The target is a NUDIX domain-containing protein from Paracoccus.

Target sequence: MQPSNGECRGRGRQPSQLTSRSSGLTCLRDDYDSIPFPAHWDLPGGGAEPDENPVECALRELHEEFGLRLTTDRLSGRVYPSVTPPGFDSWLFSGRITEAEIAAIRFGDEGQEWQMMPIALFVAHPRAVPHFRSRVAQVLGL

Starting nanobody sequence: QVQLQESGGGLVQAGGSLRLSCAASGSNIENYVAGWYRQAPGKQREFVAISLLSFSDYAGSVKGRFTISRDNAKNTVYLQMNSLEPEDTAVYYCNVKNGVVEYWGQGTQVTVSA

Structure prediction before any mutation:
């Protein structure tokens, strides 16, 4: 047992797979050498703030990055080991998004662009974040 | 079961254009993820373009110059390459895949002279 005052509270990324029909919400990461997976297609999400649980983090990031206002009952989660950085939990949240919600998206300043990408393309895309490719495939039984 | 045959490669001067074709036989590839990859001598194979139905994406180094497209009636995938540069010199490979299987062509040489 190794408790710590800096207790991990979902410091890994908390990505959200939001789908409509056979497509999911994705964003293209900035092309900076200083970040992991530059210029890769990614899922919405980010790291938790202090005292934020994983689903609160996911909802806040969806609002900040895309202007989406969802509630916790829209999401179900599965936990994975975080890759960037290792040593933390990373929750993958899944949920459906309506055409009206997609039409209301207001993309923020992080990342280059967004799209509703076919899920089959995302899981096969060589420039998509590799561990999210596998996790999305697993959750959808692909 | 799917066989892929690339064609359309050759020698071209910088600034020129080429259109590569990838004819599929054995099965219809309309619903497969189709892609183009390339490998220069002494380098690892790298991603060029990928497409599924009406969606496409490109490596940053070719975006705006290359276009992947399909003719489903001919069961064929294309790569239109414009504004070619010497750095585009490579063997170009066609690829089709789904969640179960993946097929590769044998490649076609593209050489861009300065």
């Amino acid at each position: 047992m190794q408790p710590s005052n800096g207790e991990c509270r979902g410091r890994g990324r908390q990505p959200s797979q939001l789908t409509s029909r056979s497509s999911g919400l994705t964003c293209l990461r900035d092309d900076y050498d200083s970040i992991p997976f530059p210029a890769h297609w990614d899922l919405p999400g980010g790291g938790a703030e202090p005292d934020e649980n994983p689903v609160e983090c996911a909802l806040r990031e969806l609002h900040e990055e895309f202007g989406l206002r969802l509630t916790t009952d829209r999401l179900s989660g599965r936990v994975y080991p975080s890759v960037t950085p290792p040593g933390f939990d990373s929750w993958l949240f899944s949920g459906r998004i309506t055409e009206a919600e997609i039409a209301a998206i207001r993309f923020g300043d992080e990342g280059q662009e967004w799209q509703m990408m076919p899920i089959a393309l995302f899981v096969a895309h060589p420039r998509a974040v590799p561990h999210f490719r596998s996790r999305v495939a697993q959750v959808l039984g692909l | 079961q799917v066989q892929l045959q690339e064609s359309g490669g050759g020698l071209v001067q910088a600034g020129g254009s080429l259109r590569l074709s990838c004819a599929a036989s054995g099965s219809n590839i309309e619903n497969y993820v189709a892609g183009w990859y390339r490998q220069a001598p002494g380098k690892q194979r790298e991603f060029v373009a990928i497409s599924l139905l009406s969606f496409s994406d490109y490596a940053g180094s070719v975006k705006g110059r290359f276009t992947i497209s399909r003719d489903n009636a001919k069961n064929t995938v294309y790569l239109q390459m414009n504004s070619l540069e010497p750095e585009d010199t490579a063997v170009y490979y066609c690829n089709v895949k789904n969640g179960v299987v993946e097929y590769w062509g044998q490649g076609t040489q593209v050489t861009v002279s300065a």

All structures and binding effects here were computed rather than measured, and they may be mistaken.

The first trial was D57->Y in the binder's CDR2, where D57 hydrogen-bonded to target W41 and H125 and rested against the histidine. This replacement was a major setback for predicted binding. The variant could not be placed reliably on the target. A bulky phenol probably could not reproduce the bonds made by the short carboxylate.

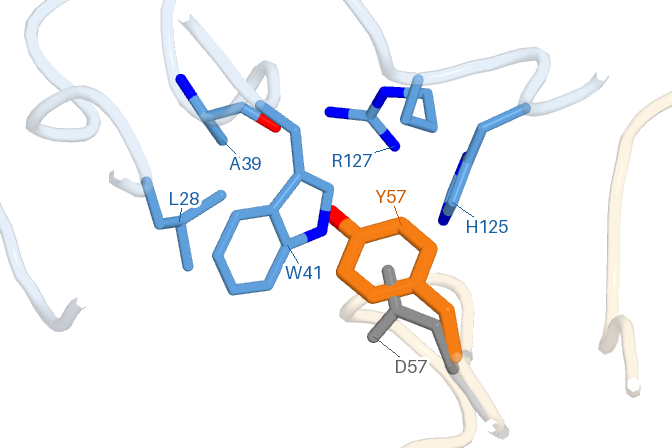
D57->Y laid onto the earlier pose, with the old side chain in gray, the new one in orange and target residues, including W41, H125 and R127, in blue. Here and below, any dashes link polar atoms that lie close in one sampled model; the text follows the consensus of the predictions, so the two can differ.

Trial 2 made K97->W/V100->T in CDR3. Binder K97 lay against target A124 and hydrogen-bonded to its backbone, while V100 had no steady contact. When the pair was introduced, predicted binding declined. No dependable complex emerged. Losing the lysine's bond or crowding its site may have hurt, but neither replacement was tested alone.

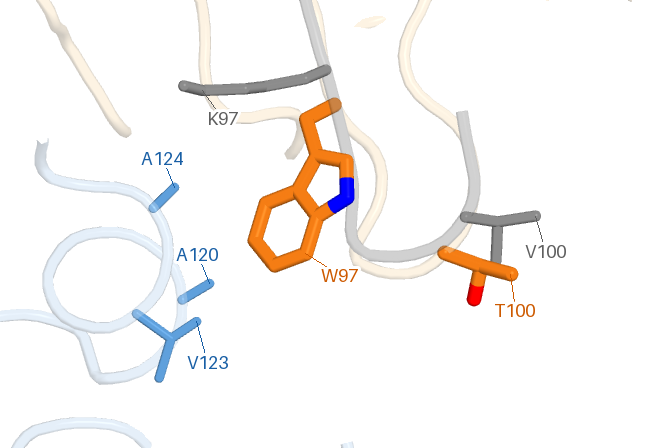
K97->W/V100->T beside target A120, V123 and A124.

Trial 3 made I50->M/L52->F in CDR2. Binder I50 touched target L121 and H125, and binder L52 touched target A120 and L121. Modelled recognition was poorer than in the current lead, still the starting design, and the binding mode was uncertain. Both new side chains were hydrophobic, which suggested that shape also mattered here.

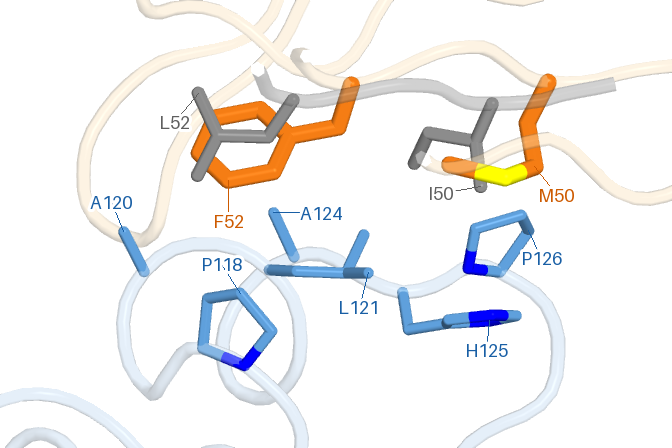
I50->M/L52->F near target A120, L121 and H125.

In trial 4, K97->E reversed the charge of the binder residue bonded to the backbone of target A124. Afterwards, the binder was expected to bind far more loosely. Its position on the target was unresolved, but a carboxylate cannot donate a hydrogen bond as lysine does, and may have been repelled by the backbone oxygen.

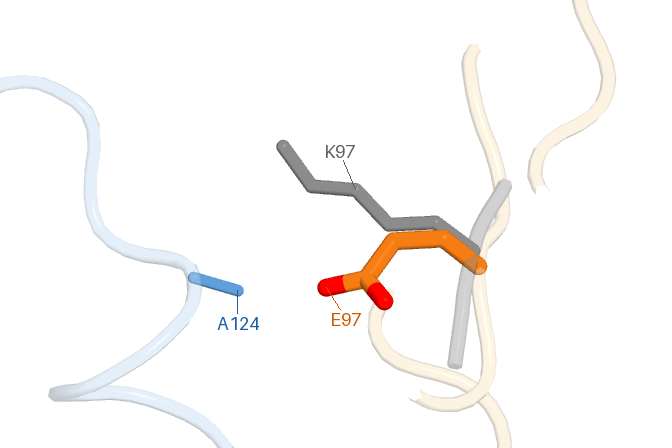
K97->E beside target A124.

Trial 5 was N31->D/F55->V. Binder N31 in CDR1 had no stable contact, and F55 in CDR2 leaned on target P118. The variant's predicted grip was tighter than before, and it became the current lead. D31 also lacked a steady partner, whereas V55 kept target P118 and added L121, which binder V33 now reached too. The smaller valine may have let the target helix settle closer, although a contribution from D31 could not be excluded.

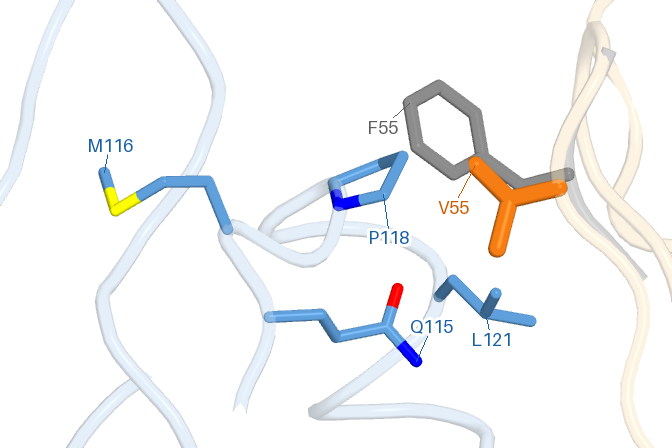
F55->V with target Q115, M116, P118 and L121.

Trial 6, D57->N, put an amide in place of the binder carboxylate bonded to target W41 and H125. The computed verdict was severe impairment, with no trustworthy bound arrangement. Since asparagine is nearly the size of aspartate, the site seemed to need the negative charge or both acceptor oxygens.

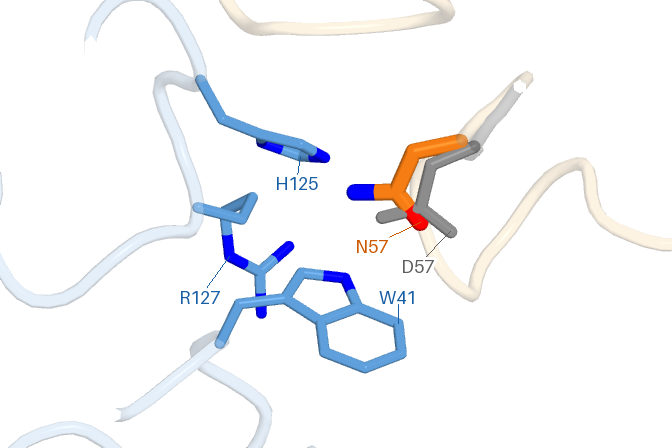
D57->N laid onto the earlier pose, near target W41, H125 and R127.

Trial 7 was S51->N/D57->H. Binder S51 only grazed target L121, while binder D57 held target W41 and H125. Introduced into the current lead, the pair was a large setback for predicted binding. The new contacts could not be established, but losing the carboxylate was probably enough to explain the result.

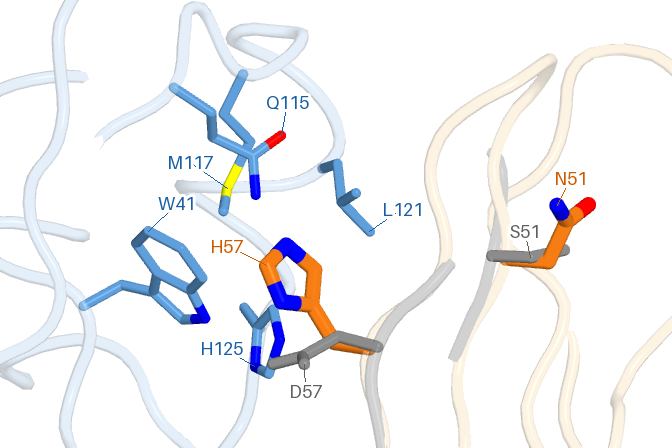
S51->N/D57->H overlaid on the earlier pose, with target W41, L121 and H125.

Trial 8, I50->E/D57->S, replaced the binder isoleucine lying on target L121 and H125, along with the aspartate bonded to target W41 and H125. With both introduced, modelled binding declined sharply, and no clear pose was found. Serine was probably too short to make both bonds, and glutamate would have brought a charge against the target's leucine. An acid at binder position 50 did not make up for the one removed at 57.

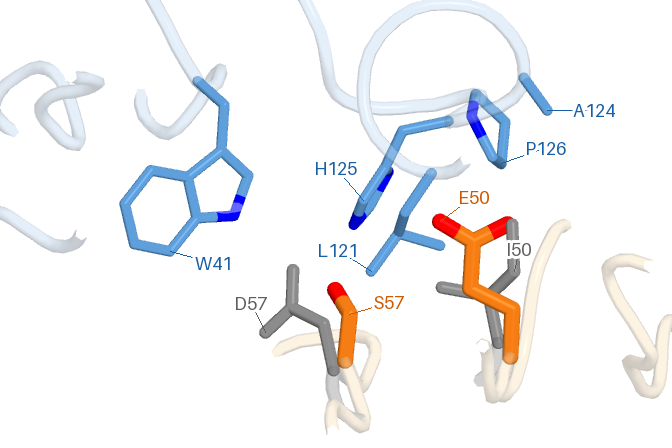
I50->E/D57->S laid onto the earlier pose, with target W41, L121 and H125.

Trial 9 was V55->W/D57->V. Binder V55 sat against target P118 and L121, and binder D57 bridged target W41 and H125. Predicted recognition was far poorer than in the current lead, and the geometry was uncertain. Valine's side chain cannot hydrogen-bond, so the loss at position 57 may have masked any effect of the tryptophan.

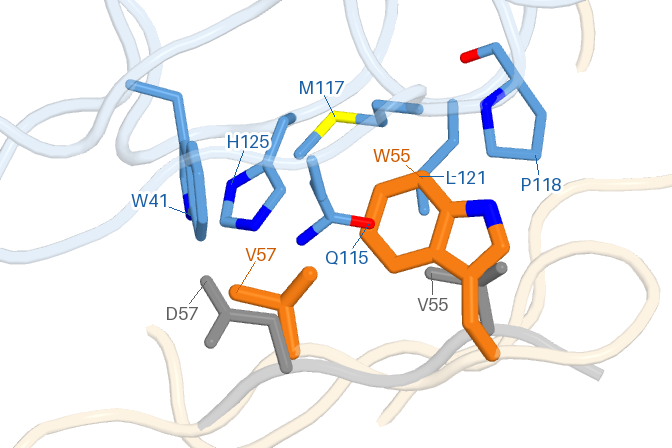
V55->W/D57->V overlaid on the earlier pose, near target W41, P118, L121 and H125.

In trial 10, S51->Y enlarged the binder serine that brushed target L121. After this replacement, the binder was expected to bind about as before, and the current lead was retained. Y51 still only skimmed that leucine, although binder L53 gained a contact with target P118. The ring probably pointed away from the interface.

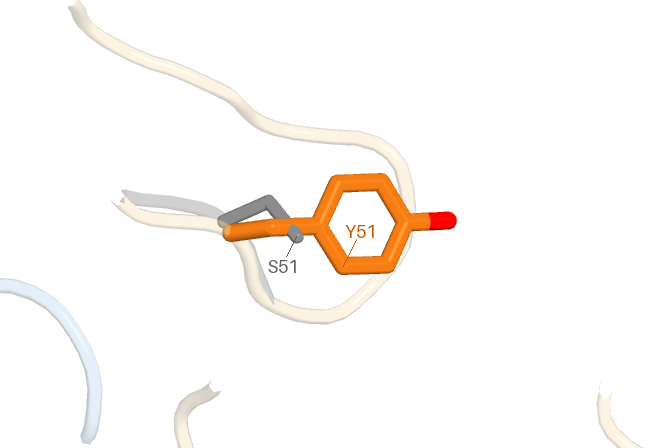
S51->Y, with no target residue close enough to be drawn.

Trial 11 was V33->I/K97->T. Binder V33 in CDR1 touched target L121 and A124. Binder K97 bonded to that alanine's backbone but also lay near the similarly charged target R133. The variant's modelled grip was looser than before. I33 kept only the leucine contact, and T97 had no steady partner. Losing target A124 at both positions probably outweighed any relief from charge repulsion.

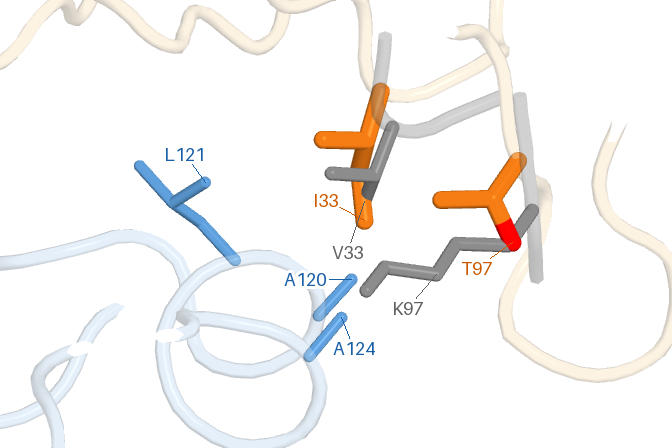
V33->I/K97->T beside target A120, L121 and A124.

Trial 12, I50->V/D57->T, shortened the binder side chain on target L121 and H125 and replaced the acid bonded to target W41 and H125. The verdict for predicted binding was heavy impairment. No reliable complex was obtained, and threonine's single hydroxyl was probably a poor substitute for the carboxylate.

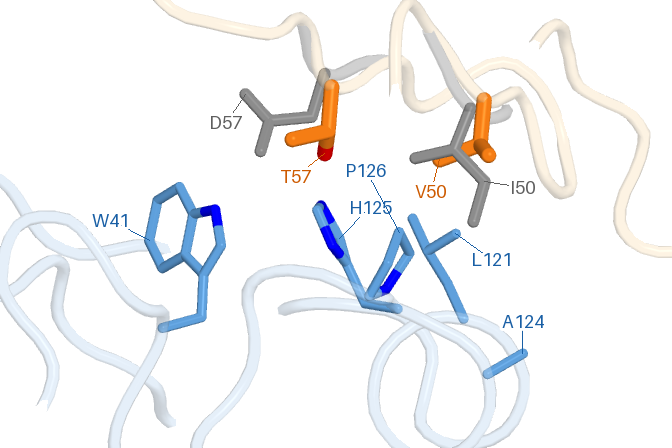
I50->V/D57->T laid onto the earlier pose, with target W41, L121, A124 and H125.

Trial 13 was L53->Y/K97->Q. Binder L53 had no consistent contact, while K97 touched and hydrogen-bonded to target A124, close to target R133. The pair was an improvement for predicted binding and was carried forward as the current lead. Y53 lightly touched target P118, Q97 stayed against target A124 without the hydrogen bond, and binder V33 gained target A120. Neutral glutamine may have removed the repulsion while remaining long enough to pack, although its effect could not be separated from the tyrosine's.

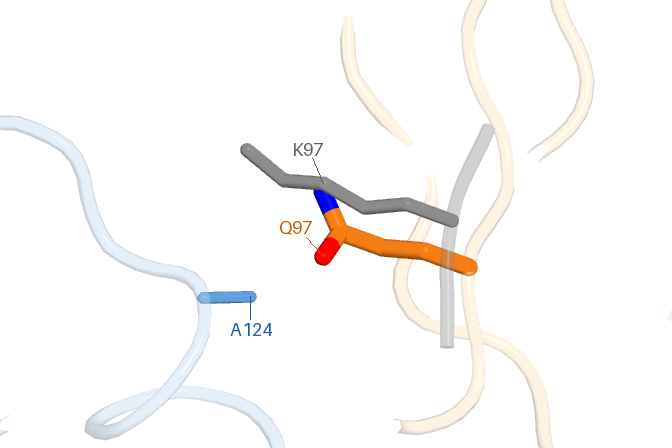
K97->Q beside target A124.

Trial 14 was L52->N/V55->F. Binder L52 covered target P118, A120 and L121, and binder V55 shared the proline and leucine. Computed recognition was much poorer than in the current lead, with no well-defined binding mode. A polar amide probably suited this nonpolar patch badly, and restoring phenylalanine may have undone the closer fit suggested by trial 5.

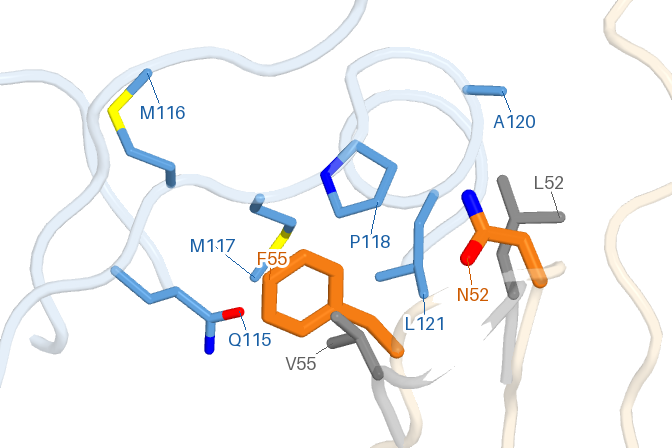
L52->N/V55->F near target P118, A120 and L121.

In trial 15, G99->F added a side chain to the binder's CDR3, where glycine had made only glancing contact with target L142. Afterwards, the binder was predicted to bind tighter, and it became the current lead. F99 lay against target I119, A120, V123 and L142. The ring apparently covered a hydrophobic surface, formed by the helix and a loop residue, that glycine had left open.

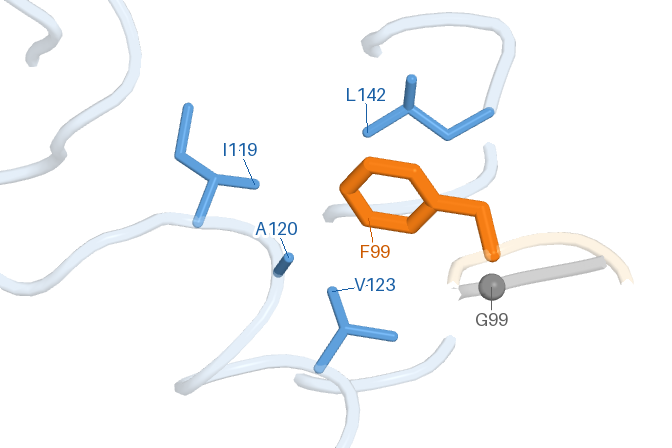
G99->F with target I119, A120, V123 and L142.

Trial 16 was I50->V/F99->V. Binder I50 touched target L121, A124 and H125, and binder F99 spanned target I119, A120, V123 and L142. The variant's predicted grip was looser than before. V50 traded target A124 for P126, and V99 kept only target V123 and L142. Contact with target A120 also passed from binder V33 to L52. The smaller side chains probably buried less nonpolar surface, though either could have caused the decline.

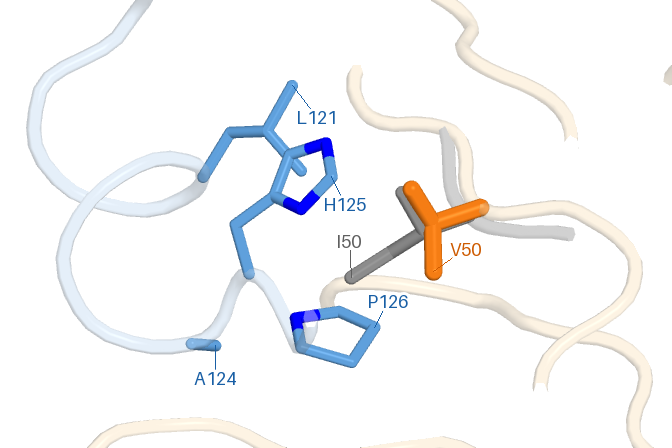
I50->V with target L121, A124, H125 and P126.

The best design overall came from trial 15 and carried N31->D/L53->Y/F55->V/K97->Q/G99->F. Its predicted binding was far better than that of the starting nanobody, and its interface was modelled with confidence.

Final sequence: QVQLQESGGGLVQAGGSLRLSCAASGSNIEDYVAGWYRQAPGKQREFVAISLYSVSDYAGSVKGRFTISRDNAKNTVYLQMNSLEPEDTAVYYCNVQNFVVEYWGQGTQVTVSA

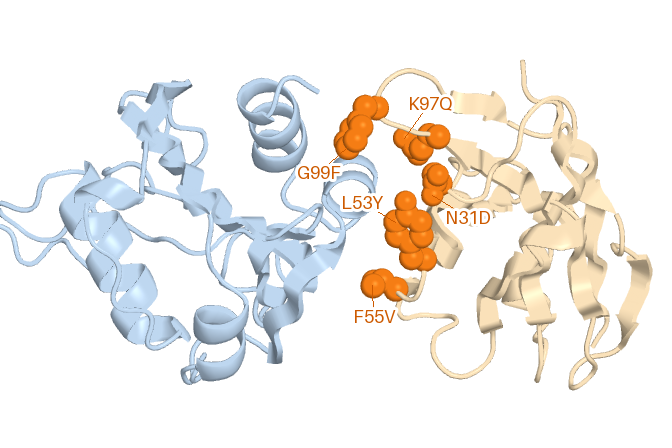
The whole final complex, with the target in pale blue, the binder in pale orange and the side chains that differ from the start as orange spheres.

The predictions favored a binder that covered the target's nonpolar stretch from P118 to A124 and anchored an aspartate beside it. That anchor, binder D57, bonded to target W41 and H125, and every variant lacking it fared far worse, even with asparagine. Aliphatic side chains at binder V33, I50, L52 and V55 surrounded target L121, while a large hydrophobic ring at binder position 99 reached target I119, A120, V123 and L142. At binder position 97, neutral glutamine against target A124 did best, though it was tested only alongside Y53. Framework residues Y37 and F47, never varied, rested on the target's H125 to R127 loop.

The predictions argued most directly against replacing binder D57 or putting an acid at 97. Paired replacements also suggested avoiding polar residues at binder positions 50 and 52, aromatic bulk at 52 and 55, tryptophan or threonine at 97, and shrinking 50 and 99 together.